# Designing a minibinder against DNA polymerase III chi subunit HolC

Target, HolC from Pseudomonadota: MAEVSFYILPSESLEERYLFACKLIEKAYRSGSFCYVLTDSAEQSRTIDDLLWTFRAGSFIPHQIYTGEPPDIARDGVYAAGSPGASAATEKVILIGSLDAPEHWQKVLFNLSSRYPDVGPQTERILEILDNSETTKEAGRNRYRRYQQSGMPVTTHKDW

Starting binder: SEIEEAKKKYPSFEAAVEALLQKKILVSEGMTPEEAFKQLKELLLIHEVVRSKVIRRRIRFLLKQIRKQFPDDPEVQKKVEELLREVQ

In silico complex, binder last:
Amino acid sequence: MAEVSFYILPSESLEERYLFACKLIEKAYRSGSFCYVLTDSAEQSRTIDDLLWTFRAGSFIPHQIYTGEPPDIARDGVYAAGSPGASAATEKVILIGSLDAPEHWQKVLFNLSSRYPDVGPQTERILEILDNSETTKEAGRNRYRRYQQSGMPVTTHKDW
Amino acid sequence: SEIEEAKKKYPSFEAAVEALLQKKILVSEGMTPEEAFKQLKELLLIHEVVRSKVIRRRIRFLLKQIRKQFPDDPEVQKKVEELLREVQ
Repeated sequence: MAEVSFYILPSESLEERYLFACKLIEKAYRSGSFCYVLTDSAEQSRTIDDLLWTFRAGSFIPHQIYTGEPPDIARDGVYAAGSPGASAATEKVILIGSLDAPEHWQKVLFNLSSRYPDVGPQTERILEILDNSETTKEAGRNRYRRYQQSGMPVTTHKDW
Repeated sequence: SEIEEAKKKYPSFEAAVEALLQKKILVSEGMTPEEAFKQLKELLLIHEVVRSKVIRRRIRFLLKQIRKQFPDDPEVQKKVEELLREVQ
């Protein structure tokens, strides 16, 4: 059963929201999870993609944009679980996209979109990262209700 | 050779990532062109021996930063375009 954490920043700043998201993504990456960042659009995906390179001086968190094609072992140095000739070991990268997370990236979901994510049986954590704008909070409250109605434990954090 | 030593130093994607996290490679305001291209030297070497899409994308990102930082330097622009073609 997935655990849901809502992080509600005190500011309406989208930049502060995205910087906080990058810090949490870095923490999750170092804990060994195949993480997915769900966005609303290709433009939002590109913004997060660029920010993960720059949010911390000398940042290097392996990541790439997901457009629906599976990672290519031969050119990219990324292995998915179940790839031909490979054991279950995969190279850890963060995927960022507006499509639902591919199967092997559903364990930890970062939701920067307005949508309810596709929660699979393997999903362990959902991180909801919200700024303090009314539009973002209203959409987030609708997702909060859906998580609770689905029986997921939900925790809310306010970061001051 | 540098390549043979790099193969020993970076035998895997995970080894390359760990090393890159320690090196803190960046292009910042105030760097000379020489300093900026020096930041790329190790990345280019790692790319030669690991062939990772992630490392290639990091190199291309830094090259685009260098291109923006030195818009009026034709030697920098030429070198950036050459390297962008090589790591495509």

Nothing here was tested at the bench: all structures and effects on binding are computed predictions.

## 1. F13P

Binder Phe13, in helix 2, rests against target Pro62 and Glu91. Proline is predicted to diminish binding sharply, and the starting design remains the incumbent. The variant has no reliable placement on HolC, perhaps because the early interface depends on the surface that the large ring covers.

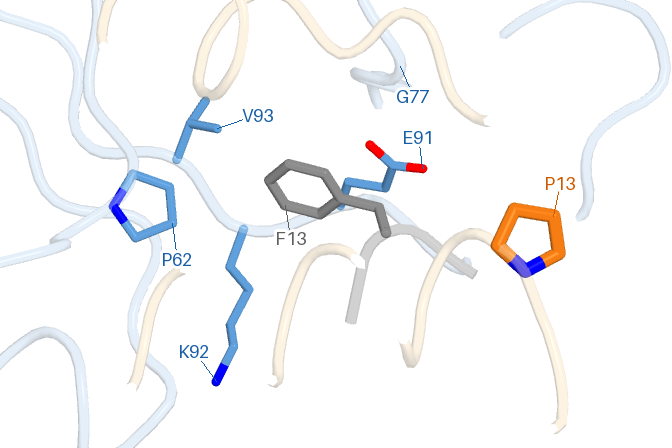
F13P laid onto the earlier pose near target Pro62 and Glu91, with the old side chain gray, the new one orange and target residues blue. In every panel, a dashed line is a polar contact in that particular model; some don't hold up in repeat predictions, and the text doesn't count them.

## 2. L21Q

Also in helix 2, binder Leu21 touches target Arg30 and Phe60. With glutamine, the design is expected to be a stronger binder and becomes the incumbent.

Gln21 still lies against Phe60 and adds a hydrogen bond to its backbone, which leucine's side chain cannot make. Binder Lys24 also reaches target Ala57 and Gly58. These gains apparently outweigh the loss of binder Arg58's hydrogen bonds to the backbone of target Trp53 and Ser59.

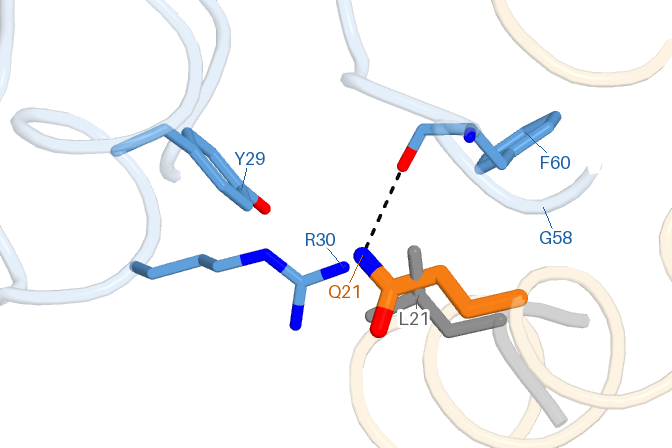
L21Q with target Tyr29, Arg30, Gly58 and Phe60.

## 3. F13N, V17I and V54T

In the incumbent, Phe13 touches target Pro62, while Val17 (helix 2) and Val54 (helix 4) both contact target Phe60 and Pro62. Together the edits are predicted to boost binding, and all three carry forward.

The binder shifts, with Ile17 and Thr54 keeping the nonpolar contacts. Asn13 hydrogen-bonds to target Glu91, as does Thr54 through both side chain and backbone. Binder Arg58 regains its bond to target Trp53, while Lys24 loses its contacts. Threonine plausibly fits because it adds a hydroxyl to valine's shape, though no edit can be credited separately.

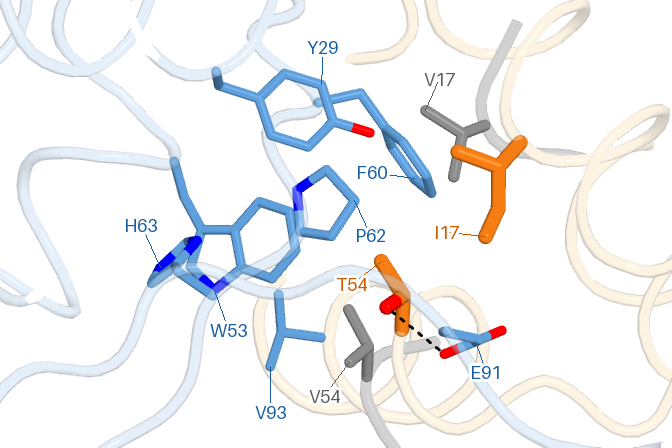
V54T and V17I with target Phe60, Pro62 and Glu91.

## 4. F61Y

Binder Phe61, in helix 4, lies against target Asp50, Trp53 and Thr54. Tyrosine is expected to hurt considerably, so design 3 stays the incumbent.

Tyr61 keeps touching Trp53 and Thr54 and hydrogen-bonds to Asp50, and binder Lys53 meets target Asp76. The contacts do not explain the decline, though stripping water from the hydroxyl might cost more than the new bond repays.

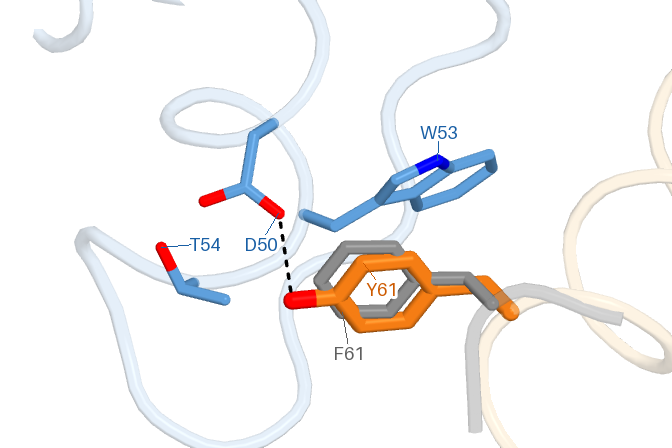
F61Y with target Asp50, Trp53 and Thr54.

## 5. R57S and F61V

These helix 4 edits replace binder Arg57, which touches target Gln64, and Phe61, which covers target Asp50, Trp53 and Thr54. The pair is predicted to bind much worse and is dropped.

The binder moves, leaving Val61 against Trp53 alone and Ser57 just grazing it. Both side chains are smaller, so lost coverage is a likely cause.

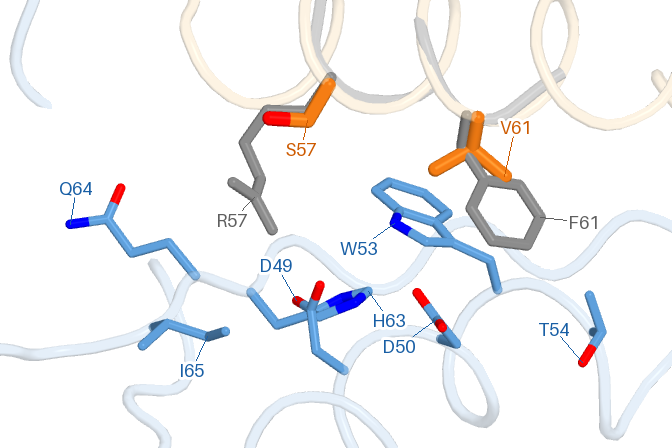
F61V and R57S with target Asp50, Trp53, Thr54 and Gln64.

## 6. L43R and K53P

Binder Leu43, in helix 3, brushes target Phe60, and Lys53, at the start of helix 4, brushes target Glu91. A much weaker binder is expected, and design 3 is retained.

The variant has no dependable pose. Arginine could be putting charge into nonpolar surroundings, but this design alone cannot separate the edits.

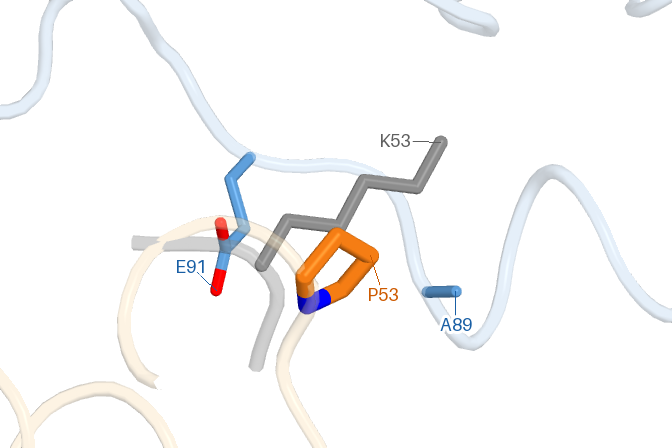
K53P laid onto the earlier pose beside target Ala89 and Glu91.

## 7. I17D and T54N

Binder Ile17 and Thr54 both sit against target Phe60 and Pro62, and Thr54 also bonds to target Glu91. The edits are predicted to diminish binding greatly and are discarded.

No trustworthy pose emerges. Aspartate and asparagine are probably too polar for this patch, and aspartate would bring negative charge near Glu91.

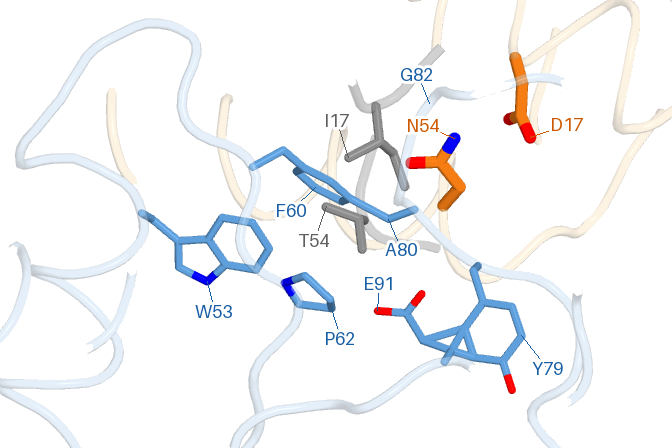
T54N and I17D with target Phe60, Pro62 and Glu91.

## 8. K23M and F61Y

Binder Lys23, in helix 2, skims target Gly58, while Phe61 contacts target Asp50, Trp53 and Thr54. This combination is expected to hurt badly, leaving the incumbent unchanged.

In a shifted pose, Met23 makes no lasting contact, Tyr61 bonds to target Asp49 and His63, and binder Lys24 bonds to the backbone of target Trp53, Arg56 and Ala57. However, binder Asn13 and Gln21 lose their hydrogen bonds, and Leu26 leaves Ala57. Design 4 suggests that tyrosine alone could account for the decline.

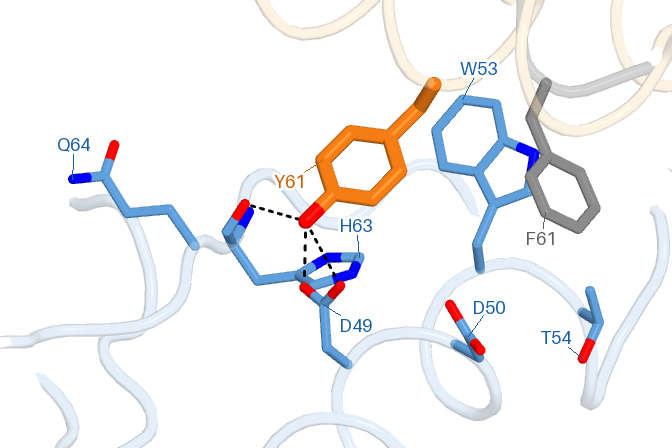
F61Y with target Asp49, Trp53 and His63.

## 9. I55L, R57K and F61L

In helix 4, binder Ile55 lightly touches target Phe60, Arg57 meets target Gln64, and Phe61 covers the site around target Trp53. Though chemically conservative, the edits yield a design predicted to bind far worse, and none is kept.

Its placement is too uncertain to assign contacts. Losing the flat ring at position 61 may contribute, but the other edits could too.

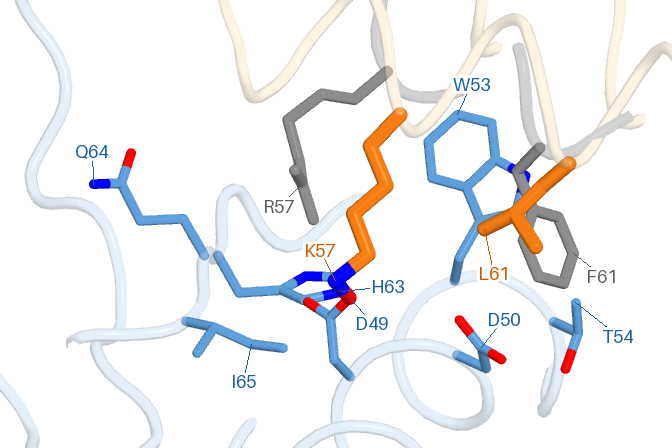
R57K and F61L with target Trp53, Thr54 and Gln64.

## 10. L43M, I55F and R57K

Binder Leu43 and Ile55 make only glancing contact with target Phe60, and Arg57 lies against target Gln64. The result is expected to be a far weaker binder, so design 3 stands.

The pose changes, and none of the new residues holds a stable contact. Binder Ile17 reaches target Val78, but Asn13 and Gln21 lose their hydrogen bonds, and binder Lys53 nears the similarly charged target Arg75. Altered packing between the binder's helices may be responsible.

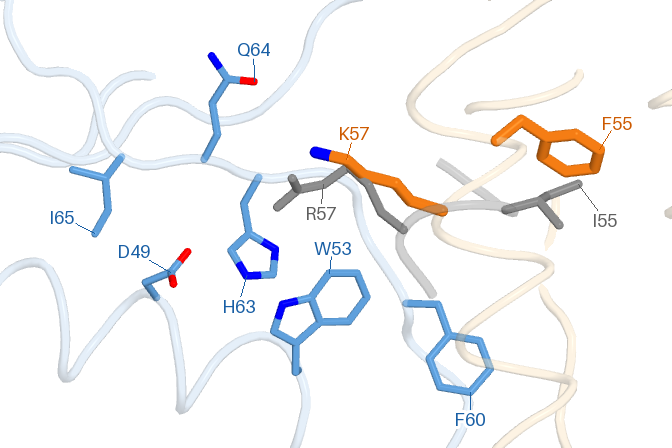
R57K and I55F with target Phe60 and Gln64.

## 11. F61A

This edit removes the binder ring that spans target Asp50, Trp53 and Thr54. It is predicted to diminish binding steeply and is not adopted.

Ala61 touches only Trp53, the binder shifts, and binder Arg58 loses its bond to the Trp53 backbone. The ring thus appears both to cover this surface and to steady helix 4.

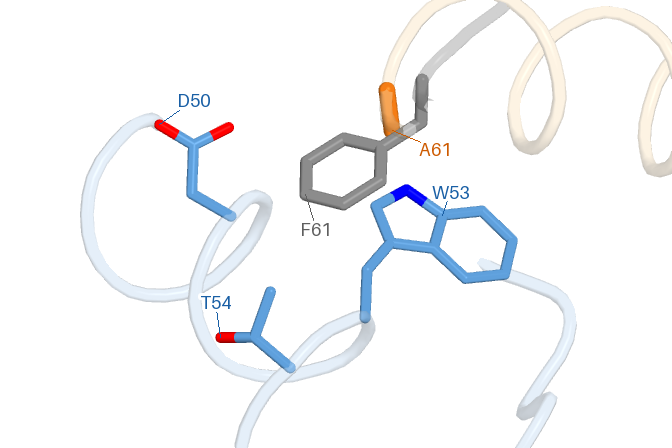
F61A with target Asp50, Trp53 and Thr54.

## 12. L26F and K53P

Leu26, in a binder loop, touches target Ala57, and binder Lys53 has only slight contact with target Glu91. These edits are expected to help, making this design the incumbent.

Phe26 spans target Ala57 and Gly58, whose small size plausibly leaves room for a flat ring. Pro53 and binder Asn13 both settle against Glu91. Proline often suits the start of a helix, and its presence here points to L43R as the likelier problem in design 6. Neither edit's share of the gain is isolated.

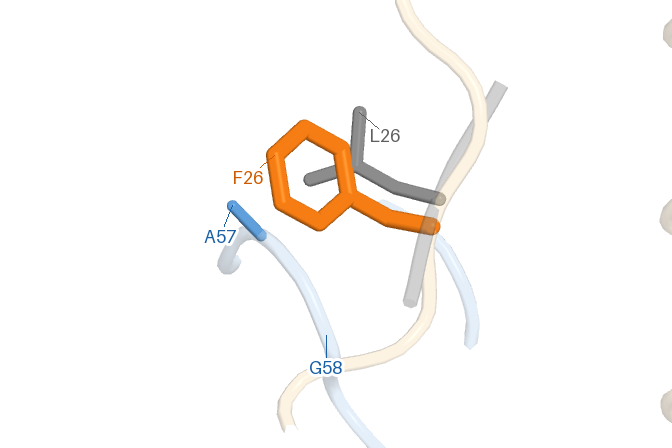
L26F with target Ala57 and Gly58.

## 13. E14P and I25A

Binder Glu14, in helix 2, grazes target Tyr79, Thr90, Glu91 and Lys92, while loop residue Ile25 grazes target Gly58. The design is predicted to bind much worse, and design 12 remains the incumbent.

Pro14 rests on target Ala89 and Thr90, and Ala25 still grazes Gly58. These contacts offer no clear explanation; the cost may lie within the binder's own fold.

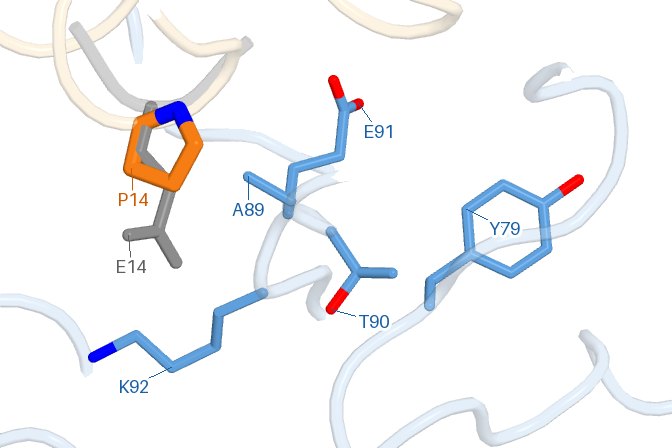
E14P with target Ala89, Thr90, Glu91 and Lys92.

## 14. E14N, F26L and R58W

Binder Glu14 skims target Tyr79 and the Thr90 to Lys92 loop, and Phe26 covers target Ala57 and Gly58. Binder Arg58, in helix 4, lies against target Trp53 and Phe60 and bonds to the Trp53 backbone. The edits are expected to hurt severely and are set aside.

In a shifted pose, Asn14 touches Glu91 and bonds to the backbone of Thr90 and Lys92, and binder Arg57 meets Trp53. But Leu26 retains only Gly58 and Trp58 only Phe60, while binder Leu20 leaves Phe60 and Phe61 leaves target Asp50. The new bonds seemingly cannot offset the thinner packing.

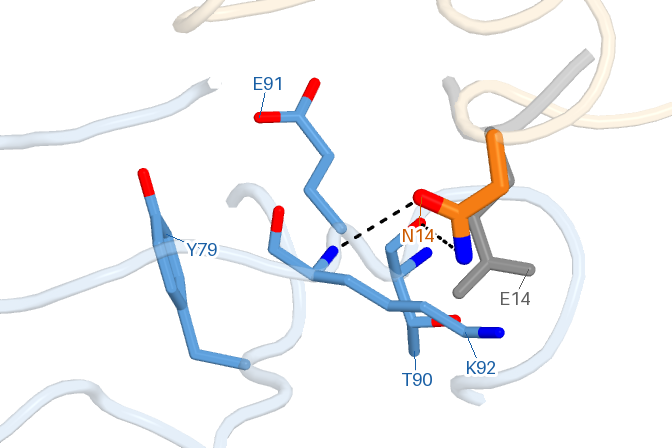
E14N with target Tyr79, Thr90, Glu91 and Lys92.

## 15. T54H

Binder Thr54 contacts target Phe60 and Pro62 and hydrogen-bonds to target Glu91. With histidine, a much weaker binder is expected, so the incumbent holds.

His54 touches target Pro62, Glu91 and Val93 but gives up Phe60 and the hydrogen bonds. Binder Asn13 also loses its bond to Glu91. The ring is probably too bulky to preserve this polar arrangement.

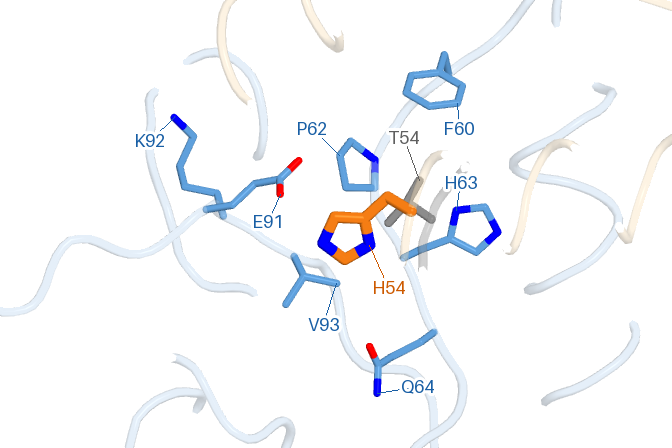
T54H with target Phe60, Pro62, Glu91 and Val93.

## 16. N13P, E14R and K23A

Binder Asn13 touches target Thr90 and Glu91, bonding to Glu91 and to the backbone of target Ala88. Binder Glu14 brushes the same loop, and Lys23 has no consistent contact. Predicted binding is essentially unchanged, and design 12 is kept.

None of the new residues engages HolC consistently, so Asn13's bonds look dispensable in this combination. Proline at this position fares differently than in design 1, perhaps because contacts gained since then, including those of Thr54, now hold the binder in place.

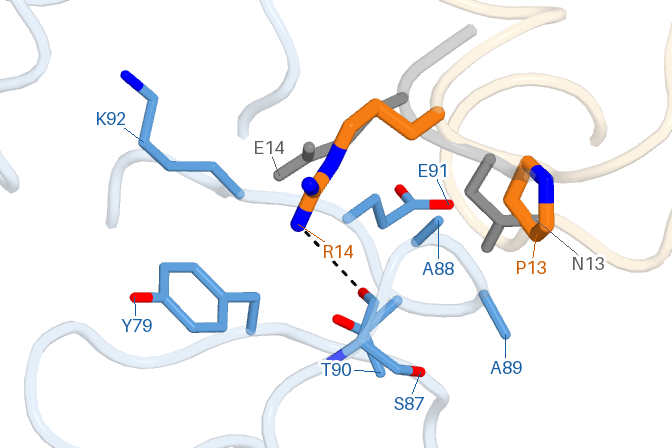
N13P and E14R with target Ala88, Thr90 and Glu91.

## The final design

Design 12 is the best overall, carrying F13N, V17I, L21Q, L26F, K53P and V54T. It is predicted to bind far better than the starting design, with a confidently modelled interface.

Final binder: SEIEEAKKKYPSNEAAIEALQQKKIFVSEGMTPEEAFKQLKELLLIHEVVRSPTIRRRIRFLLKQIRKQFPDDPEVQKKVEELLREVQ

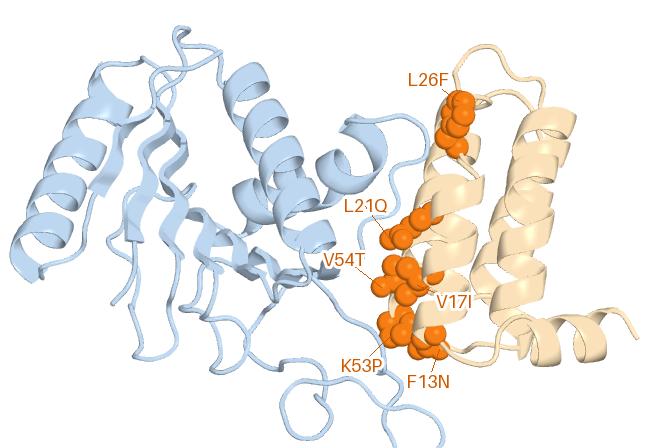
The final complex, with HolC pale blue, the binder pale orange and side chains that differ from the start as orange spheres.

## What HolC wants from a binder

The predictions favor nonpolar coverage of target Phe60 and Pro62, with hydrogen bonds at the edges. Binder Ile17 and Thr54 touch both residues, while Leu20 and Ile55 add to the cover on Phe60. Glutamine is preferred over leucine at binder position 21, where it bonds to the Phe60 backbone. Position 54 suits a small, branched side chain with a hydroxyl for target Glu91. Binder Ser52, Pro53 and Asn13 also meet Glu91, although Asn13 appears replaceable.

Against target Trp53 and Thr54, the predictions favor phenylalanine at binder position 61: tyrosine and alanine each fare much worse on their own. The best design also has Phe26 over target Ala57 and Gly58, Arg57 bonding to target Gln64, and Arg58 bonding to the Trp53 backbone, though none of these is examined singly.

The predictions disfavor bulk at binder position 54 and, less certainly, charge at positions 17 and 43. They also caution against trading established packing for extra hydrogen bonds, or assuming that a residue with little target contact is free to change.